# Side-chain choices for a minibinder against a Bacteroidota monooxygenase

The starting design is an 85-residue minibinder that lays two helices and a strand against the β-sheet of its target, an antibiotic biosynthesis monooxygenase from Bacteroidota.

Target: MIERIVKLAIDPSSEEGAAFRDIFAQSRNRIASQPGCHGVHLLESEGHFFTYSMWDSEADLNAYRQSTLFGEVWPKTKALFYDKPQTWTCLKTDSSKV

Starting design: SNNMSRDEARRLLRRIERLYNKMARALAQGGSPNQPIRVIQDDASWEEWQRQQRRGGGQQSQVQNLRQQMEALREMMRVRRRMLQ

Co-folded model of the target and the binder:
């Protein structure tokens, strides 16, 4: 099980923030249905968003990142950035639960 | 708008808190040998991350990643706690 966090440089109070909420709302269920995905969550902070997702393996995460769905969602998301995103992928042991 | 149930929000908060605590322990021990968590920071592919690890990506790189991740997790916990209370 791995955990992935993305800090998205998109201001939630901006027009770009509203556009991102729409993109996320339209895509979240399809992302959560990807093989090995255990959910994807959006959190709004001051000046940026976070997303949090869990995957069975990094192979599953990488397959999503190469998928047609990712190819639809990511370029639209990138167009909204005011700065580079930051990502963290945390590797856990197999015995991790919840 | 999050359509998450209150129970789901609590479970997410506990996962974020557990991850924060693991990283805090790892940071306090300076990346000691009992670290079950490795953190990649960037958009690098899994294969690229694997190559970096084989080149002996330093213990110092892991400390920097842990600190940045802990700052992000602290912020996420604050956001989630406000939504619960």
């Amino acid at each position: 099980m791995i955990e992935r966090i993305v800090k998205l440089a998109i201001d939630p109070s901006s027009e770009e923030g509203a556009a991102f909420r729409d993109i996320f709302a339209q895509s979240r269920n399809r992302i959560a249905s990807q093989p090995g995905c255990h959910g994807v969550h959006l959190l709004e902070s001051e000046g940026h968003f976070f997303t949090y997702s869990m995957w069975d393996s990094e192979a599953d995460l990488n397959a999503y990142r190469q998928s047609t769905l990712f190819g639809e969602v990511w370029p639209k998301t990138k167009a909204l950035f005011y700065d580079k995103p930051q990502t963290w992928t945390c590797l856990k042991t197999d015995s991790s639960k919840v | 708008s999050n359509n998450m149930s209150r129970d789901e929000a609590r479970r997410l908060l506990r996962r974020i808190e557990r991850l924060y605590n693991k990283m805090a322990r790892a940071l306090a021990q300076g990346g000691s040998p009992n670290q079950p968590i490795r953190v990649i920071q960037d958009d690098a592919s899994w294969e690229e991350w694997q190559r970096q690890q084989r080149r002996g990506g330093g213990q110092q790189s892991q400390v920097q990643n842990l600190r940045q991740q802990m700052e992000a997790l602290r912020e996420m916990m604050r956001v989630r706690r406000r939504m619960l209370q």

Binder helix 1 rests on target E3, H41, Y52, M54 and C90, while the binder's strand makes backbone hydrogen bonds with target T89 and L91. Helix 3 runs from target W88 across I5 and F50 to L43 and S45.

All structures and binding effects here are computed, and would need confirming by experiment. Each variant is made from and compared with the baseline, the best design so far.

## The strand and helix 3

I37K replaces a strand isoleucine that lies against target C90. Where this substitution is made, predicted affinity falls steeply. The variant has no reliable pose, plausibly because a charged side chain is costly to bury at a nonpolar contact.

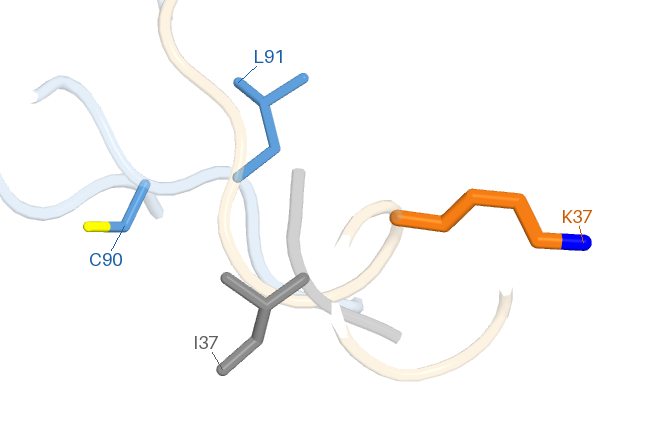
I37K laid onto the earlier pose, with the old side chain gray, the new one orange, and target C90 and L91 blue. Dashes in these pictures mark polar contacts in a single prediction; the text counts only contacts that most of the models share.

V79S changes a helix 3 valine nestled against target L43, E44 and S45. As for binding, the variant is predicted to hold the target far more loosely. Its placement is uncertain, but the hydroxyl may be shielded from water without finding a hydrogen-bond partner.

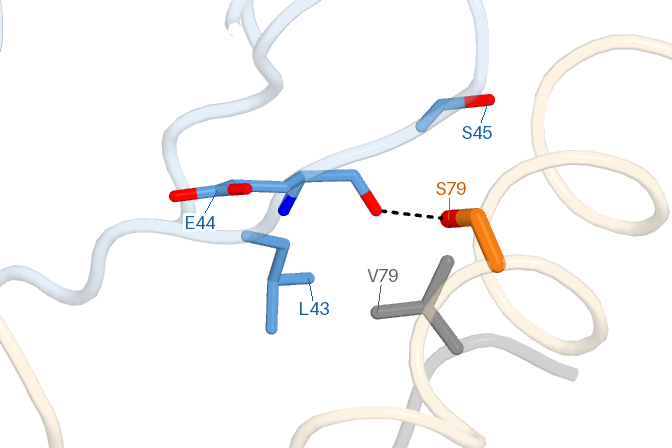
V79S beside target L43, E44 and S45.

Q69S+E75K alters helix 3 twice: Q69 rests on target W88, while E75 hydrogen-bonds to target S45 and H48 and touches F50. All told, the variant is expected to bind more weakly. No dependable pose emerges. Charge reversal could disrupt the hydrogen bonds, though neither substitution is tested alone.

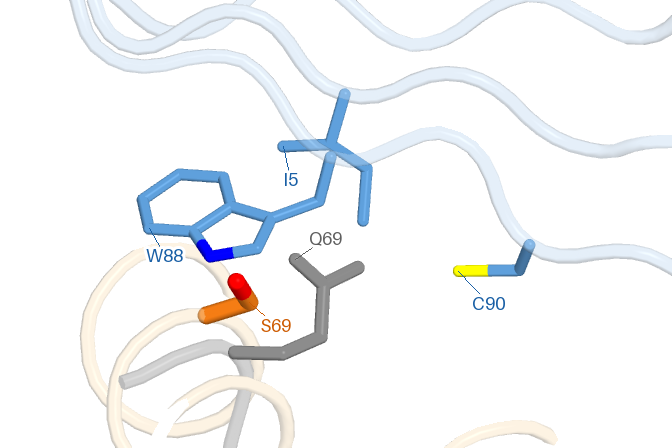
Q69S laid onto the earlier pose, near target I5, W88 and C90.

R80L replaces a helix 3 arginine that leans on target L43. The binder with R80L is predicted to outbind the baseline, and the substitution is carried forward. Leucine keeps the contact, probably matching that hydrophobic surface without the burden of a charge. Elsewhere, binder I16 gains contact with target Y52, and binder M23 leaves target C90.

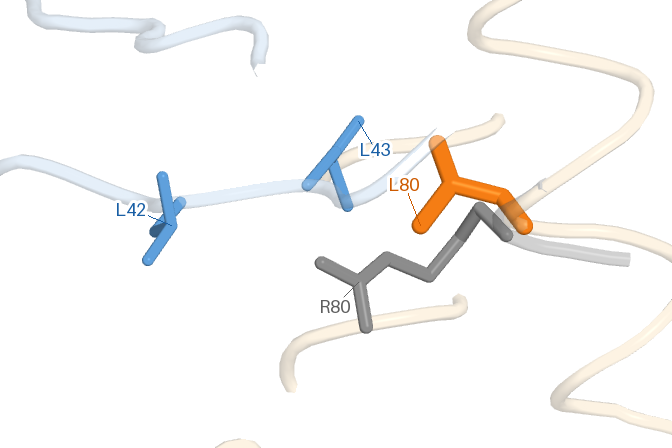
R80L beside target L42 and L43.

## Helix 1 and the rest of the sheet-facing surface

R15G removes a helix 1 side chain that covers target M54. In the modelled complex, the variant binds less favorably than the baseline. Glycine makes no lasting contact, and its flexibility may also loosen the helix.

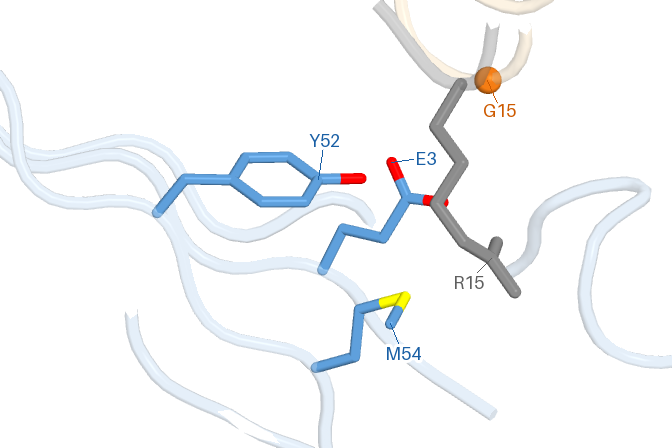
R15G near target E3, Y52 and M54.

I40K+E75H changes a strand isoleucine that grazes target E58 and T87 through T89, and the glutamate that now hydrogen-bonds to target S45 and touches F50. With both made, predicted affinity is preserved. K40 forms a salt bridge with target E58, a backbone hydrogen bond with T89 and a contact with L91, while H75 keeps only target F50. Gains and losses may cancel, and ties leave the baseline unchanged.

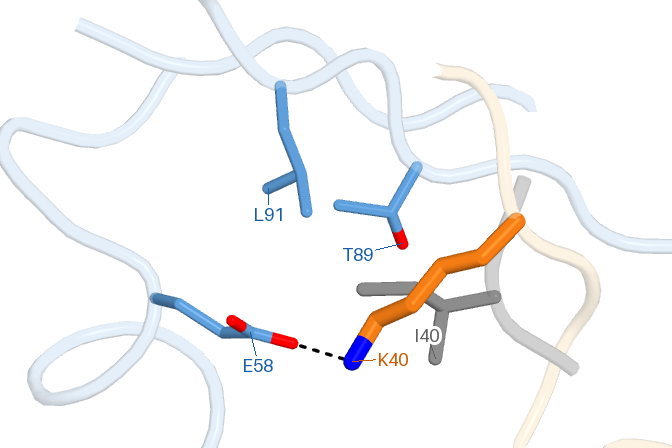
I40K with target E58, T89 and L91.

I40A shortens the same lightly engaged isoleucine. For this substitution, the prediction is binding much like the baseline's. A40 hydrogen-bonds to target T87 through its backbone, suggesting that the main chain matters more here than the side chain.

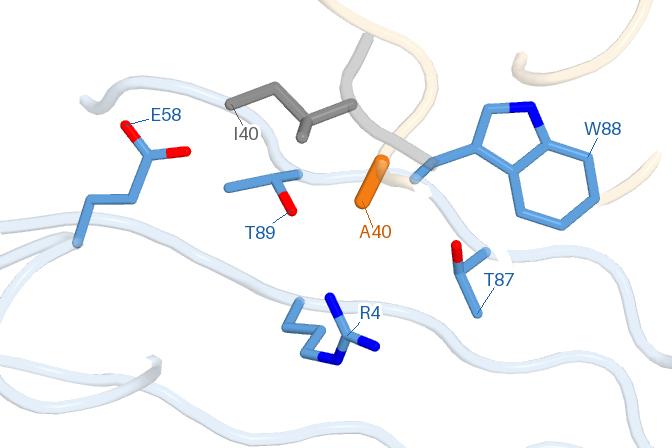
I40A among target R4, E58, T87, W88 and T89.

L19Y+I37L alters a helix 1 leucine seated on target C90 and the strand isoleucine, which now only brushes target C90 and L91. Taken together, the pair weakens predicted binding. Y19 still meets target C90 and L37 remains in light contact, but the pose shifts: binder I16 leaves target Y52, and binder D42 reaches target W74. Either the larger ring or the altered branching could be responsible.

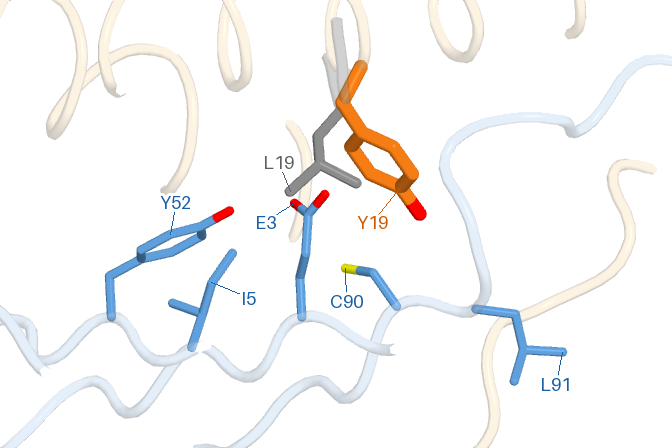
L19Y with target E3, I5, Y52, C90 and L91.

M4L changes a methionine in the N-terminal loop that touches target H41. The binder with M4L is expected to match the baseline. Leucine makes the same contact, so either hydrophobic side chain seems adequate.

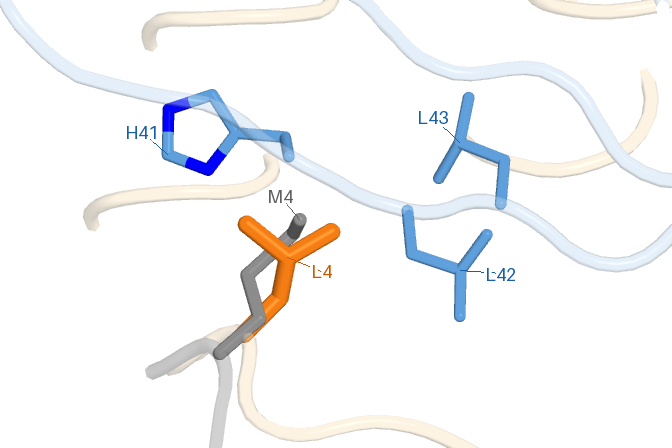
M4L near target H41, L42 and L43.

R15H+E75W replaces both the arginine on target M54 and the glutamate on target S45 and F50. In the computed complex, the variant binds far less favorably than the baseline, and it cannot be placed reliably. Histidine may lack arginine's reach, or tryptophan may crowd the sheet, but the two effects cannot be separated.

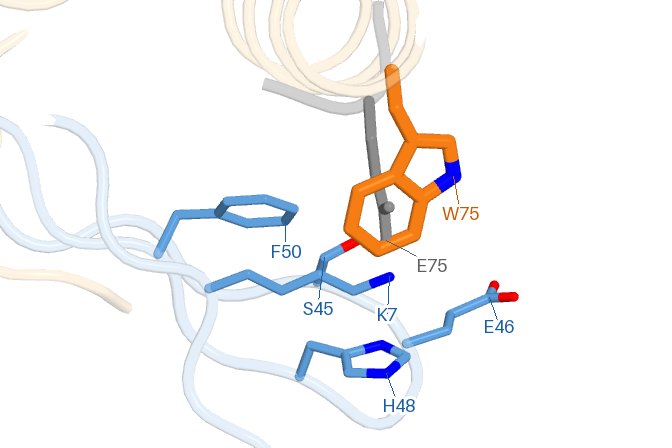
E75W near target K7, S45, E46, H48 and F50.

## The loops flanking the strand

K22Q+D43A removes two charges: helix 1 K22 skims target T93, and loop residue D43 skims target R65. Where both substitutions are made, predicted affinity climbs, and both join the baseline. Q22 lightly touches target K92, and the A43 backbone hydrogen-bonds to target R4. K22 sits near target K92 in the starting design, so relief of repulsion is plausible, although either substitution could supply the gain.

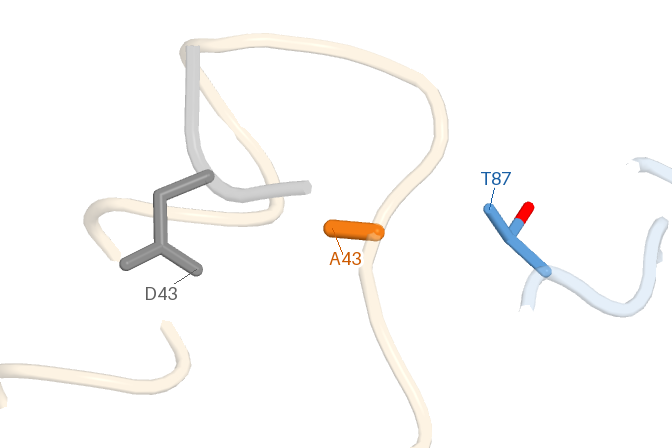
D43A near target T87, with the old binder laid onto the new pose.

Q35A trims a loop residue whose backbone hydrogen-bonds to target T93. On binding, the prediction is essentially no change. Alanine only brushes that threonine, suggesting that the bond contributes little.

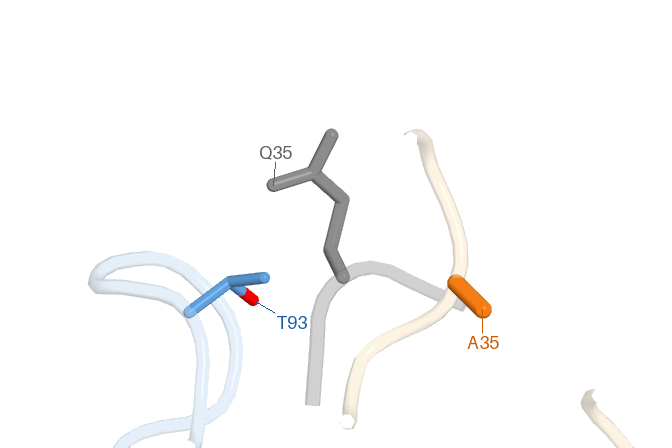
Q35A beside target T93.

D42P+N65H changes a loop aspartate that forms salt bridges with target R4 and R65 and hydrogen bonds with T87 and T89, plus a helix 3 asparagine grazing target W88. Overall, the variant is predicted to bind no differently. P42 has no persistent contact, and binder P36 and V39 lose target T93 and W88, respectively. Meanwhile, H65 settles on target W88 and binder N2 bonds to the backbone of target L42. These gains may compensate, but the contacts do not readily explain the tie.

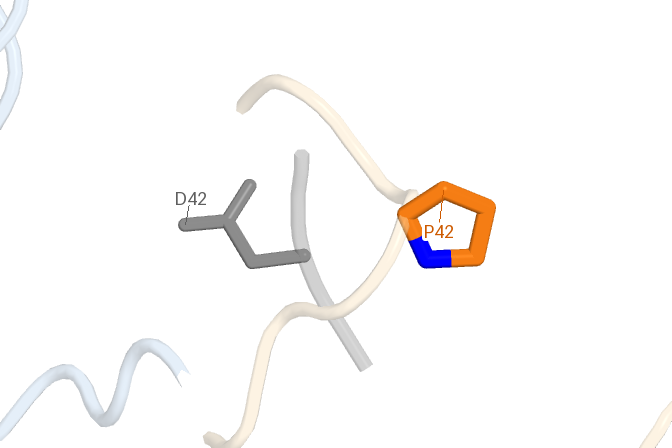
D42P, with the old binder laid onto the new pose and no target residue close enough to draw.

## Helix 3 and the N-terminal loop

Q35Y+M76W replaces the loop glutamine at target T93 and a helix 3 methionine lying across target I5, L43 and F50. This binder is predicted to underperform the baseline by a wide margin. Y35 finds no stable partner. W76 spreads over target H41, L43, F50, T51 and Y52, but binder V79 loses target E44 and S45, and binder L80 loses target L43. The bulky ring may pry the helix end away, though Q35Y could also contribute.

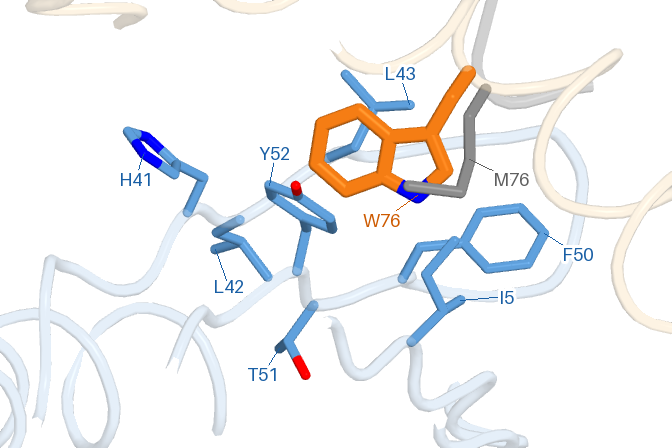
M76W among target I5, H41, L42, L43, F50, T51 and Y52.

V79I enlarges the valine on target L43, E44 and S45. In the modelled complex, the variant binds about as favorably as the baseline. Isoleucine trades target E44 for F50, and binder D42 loses its salt bridge to target R4. There appears to be room for another carbon, but no net reward.

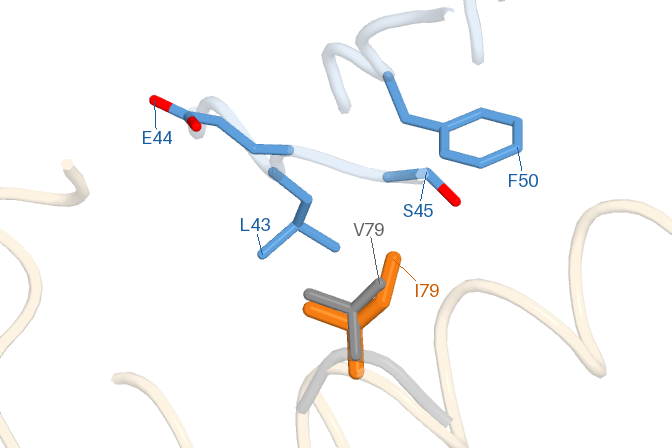
V79I with target L43, E44, S45 and F50.

Q69A shortens the helix 3 glutamine resting on target W88. Where it is made, predicted affinity climbs sharply, and Q69A enters the baseline. Alanine still touches the tryptophan. Binder Q22 gains a hydrogen bond to target K92, and binder I37 and I40 close onto target K92 and T89, while binder M76 loses target I5. A small, helix-favoring residue probably lets the binder seat more closely. The earlier Q69S+E75K loss may therefore reflect the lysine, or serine's polarity and weaker helix preference.

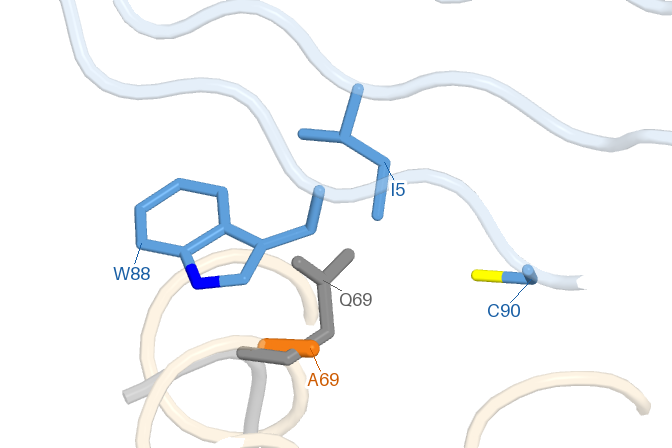
Q69A beside target I5, W88 and C90.

M4Y puts an aromatic ring in place of the loop methionine on target H41. In this case, the predicted grip is just like the baseline's. Tyrosine keeps the contact and adds hydrogen bonds to target H41 and the L42 backbone, which may merely replace bonds to water.

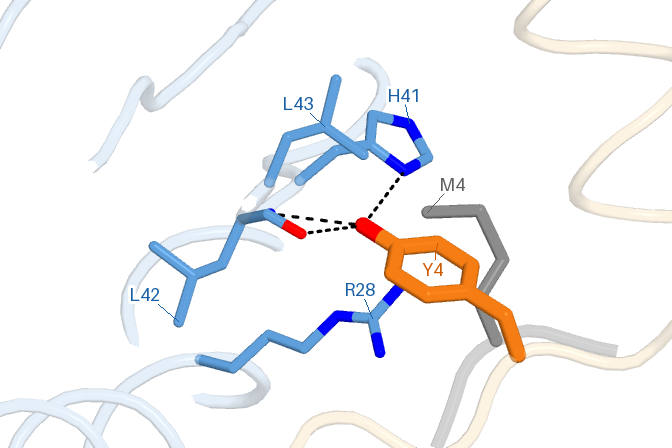
M4Y near target R28, H41, L42 and L43.

V79A shrinks the valine covering target L43, E44 and S45. All told, the variant is expected to bind no differently. Alanine only grazes target E44, while binder E75 exchanges a hydrogen bond with target H48 for a salt bridge with K7. Lost bulk alone thus seems unlikely to explain V79S. Polarity is a better candidate, although the two variants have different baselines.

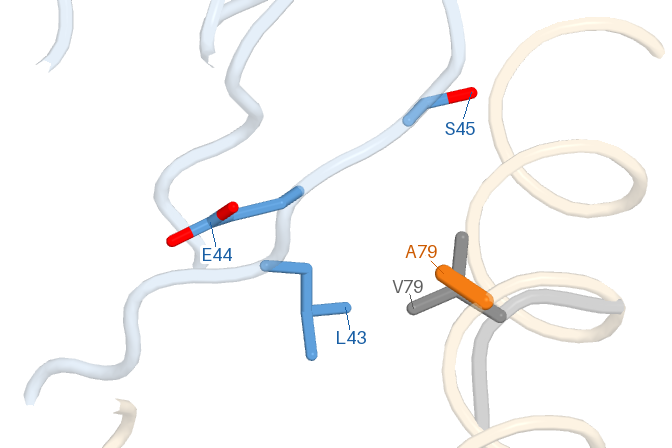
V79A beside target L43, E44 and S45.

## The whole interface

The best design carries K22Q+D43A+Q69A+R80L. It has a confidently modelled interface and is predicted to bind far more strongly than the start.

Final design: SNNMSRDEARRLLRRIERLYNQMARALAQGGSPNQPIRVIQDAASWEEWQRQQRRGGGQQSQVQNLRQAMEALREMMRVLRRMLQ

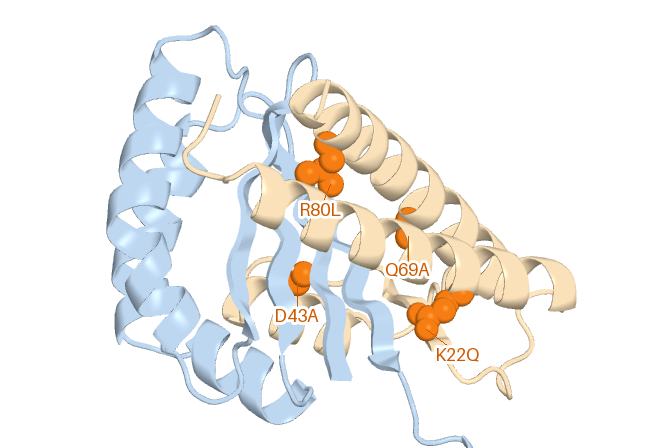
The final complex, with the target pale blue, the binder pale orange and side chains that differ from the start as orange spheres.

The predictions favor a largely nonpolar helix 3 fitted closely to the target's sheet. The clearest preferences are alanine at binder position 69, against target W88, and leucine at 80, against target L43. Methionine is the safer choice at binder position 76, while 79 accepts alanine, valine or isoleucine. Elsewhere on the binder, they favor keeping R15, L19, I37 and E75, and pairing uncharged Q22 and A43 near the target's basic residues. The strand pairs with the target through its backbone, and binder positions 4 and 40 tolerate varied side chains without gaining from extra polar contacts.

The predictions argue against lysine at binder position 37, serine at 79 and glycine at 15. Tryptophan at 75 or 76, lysine at 75 and tyrosine at 19 also look risky, though that evidence comes only from paired substitutions.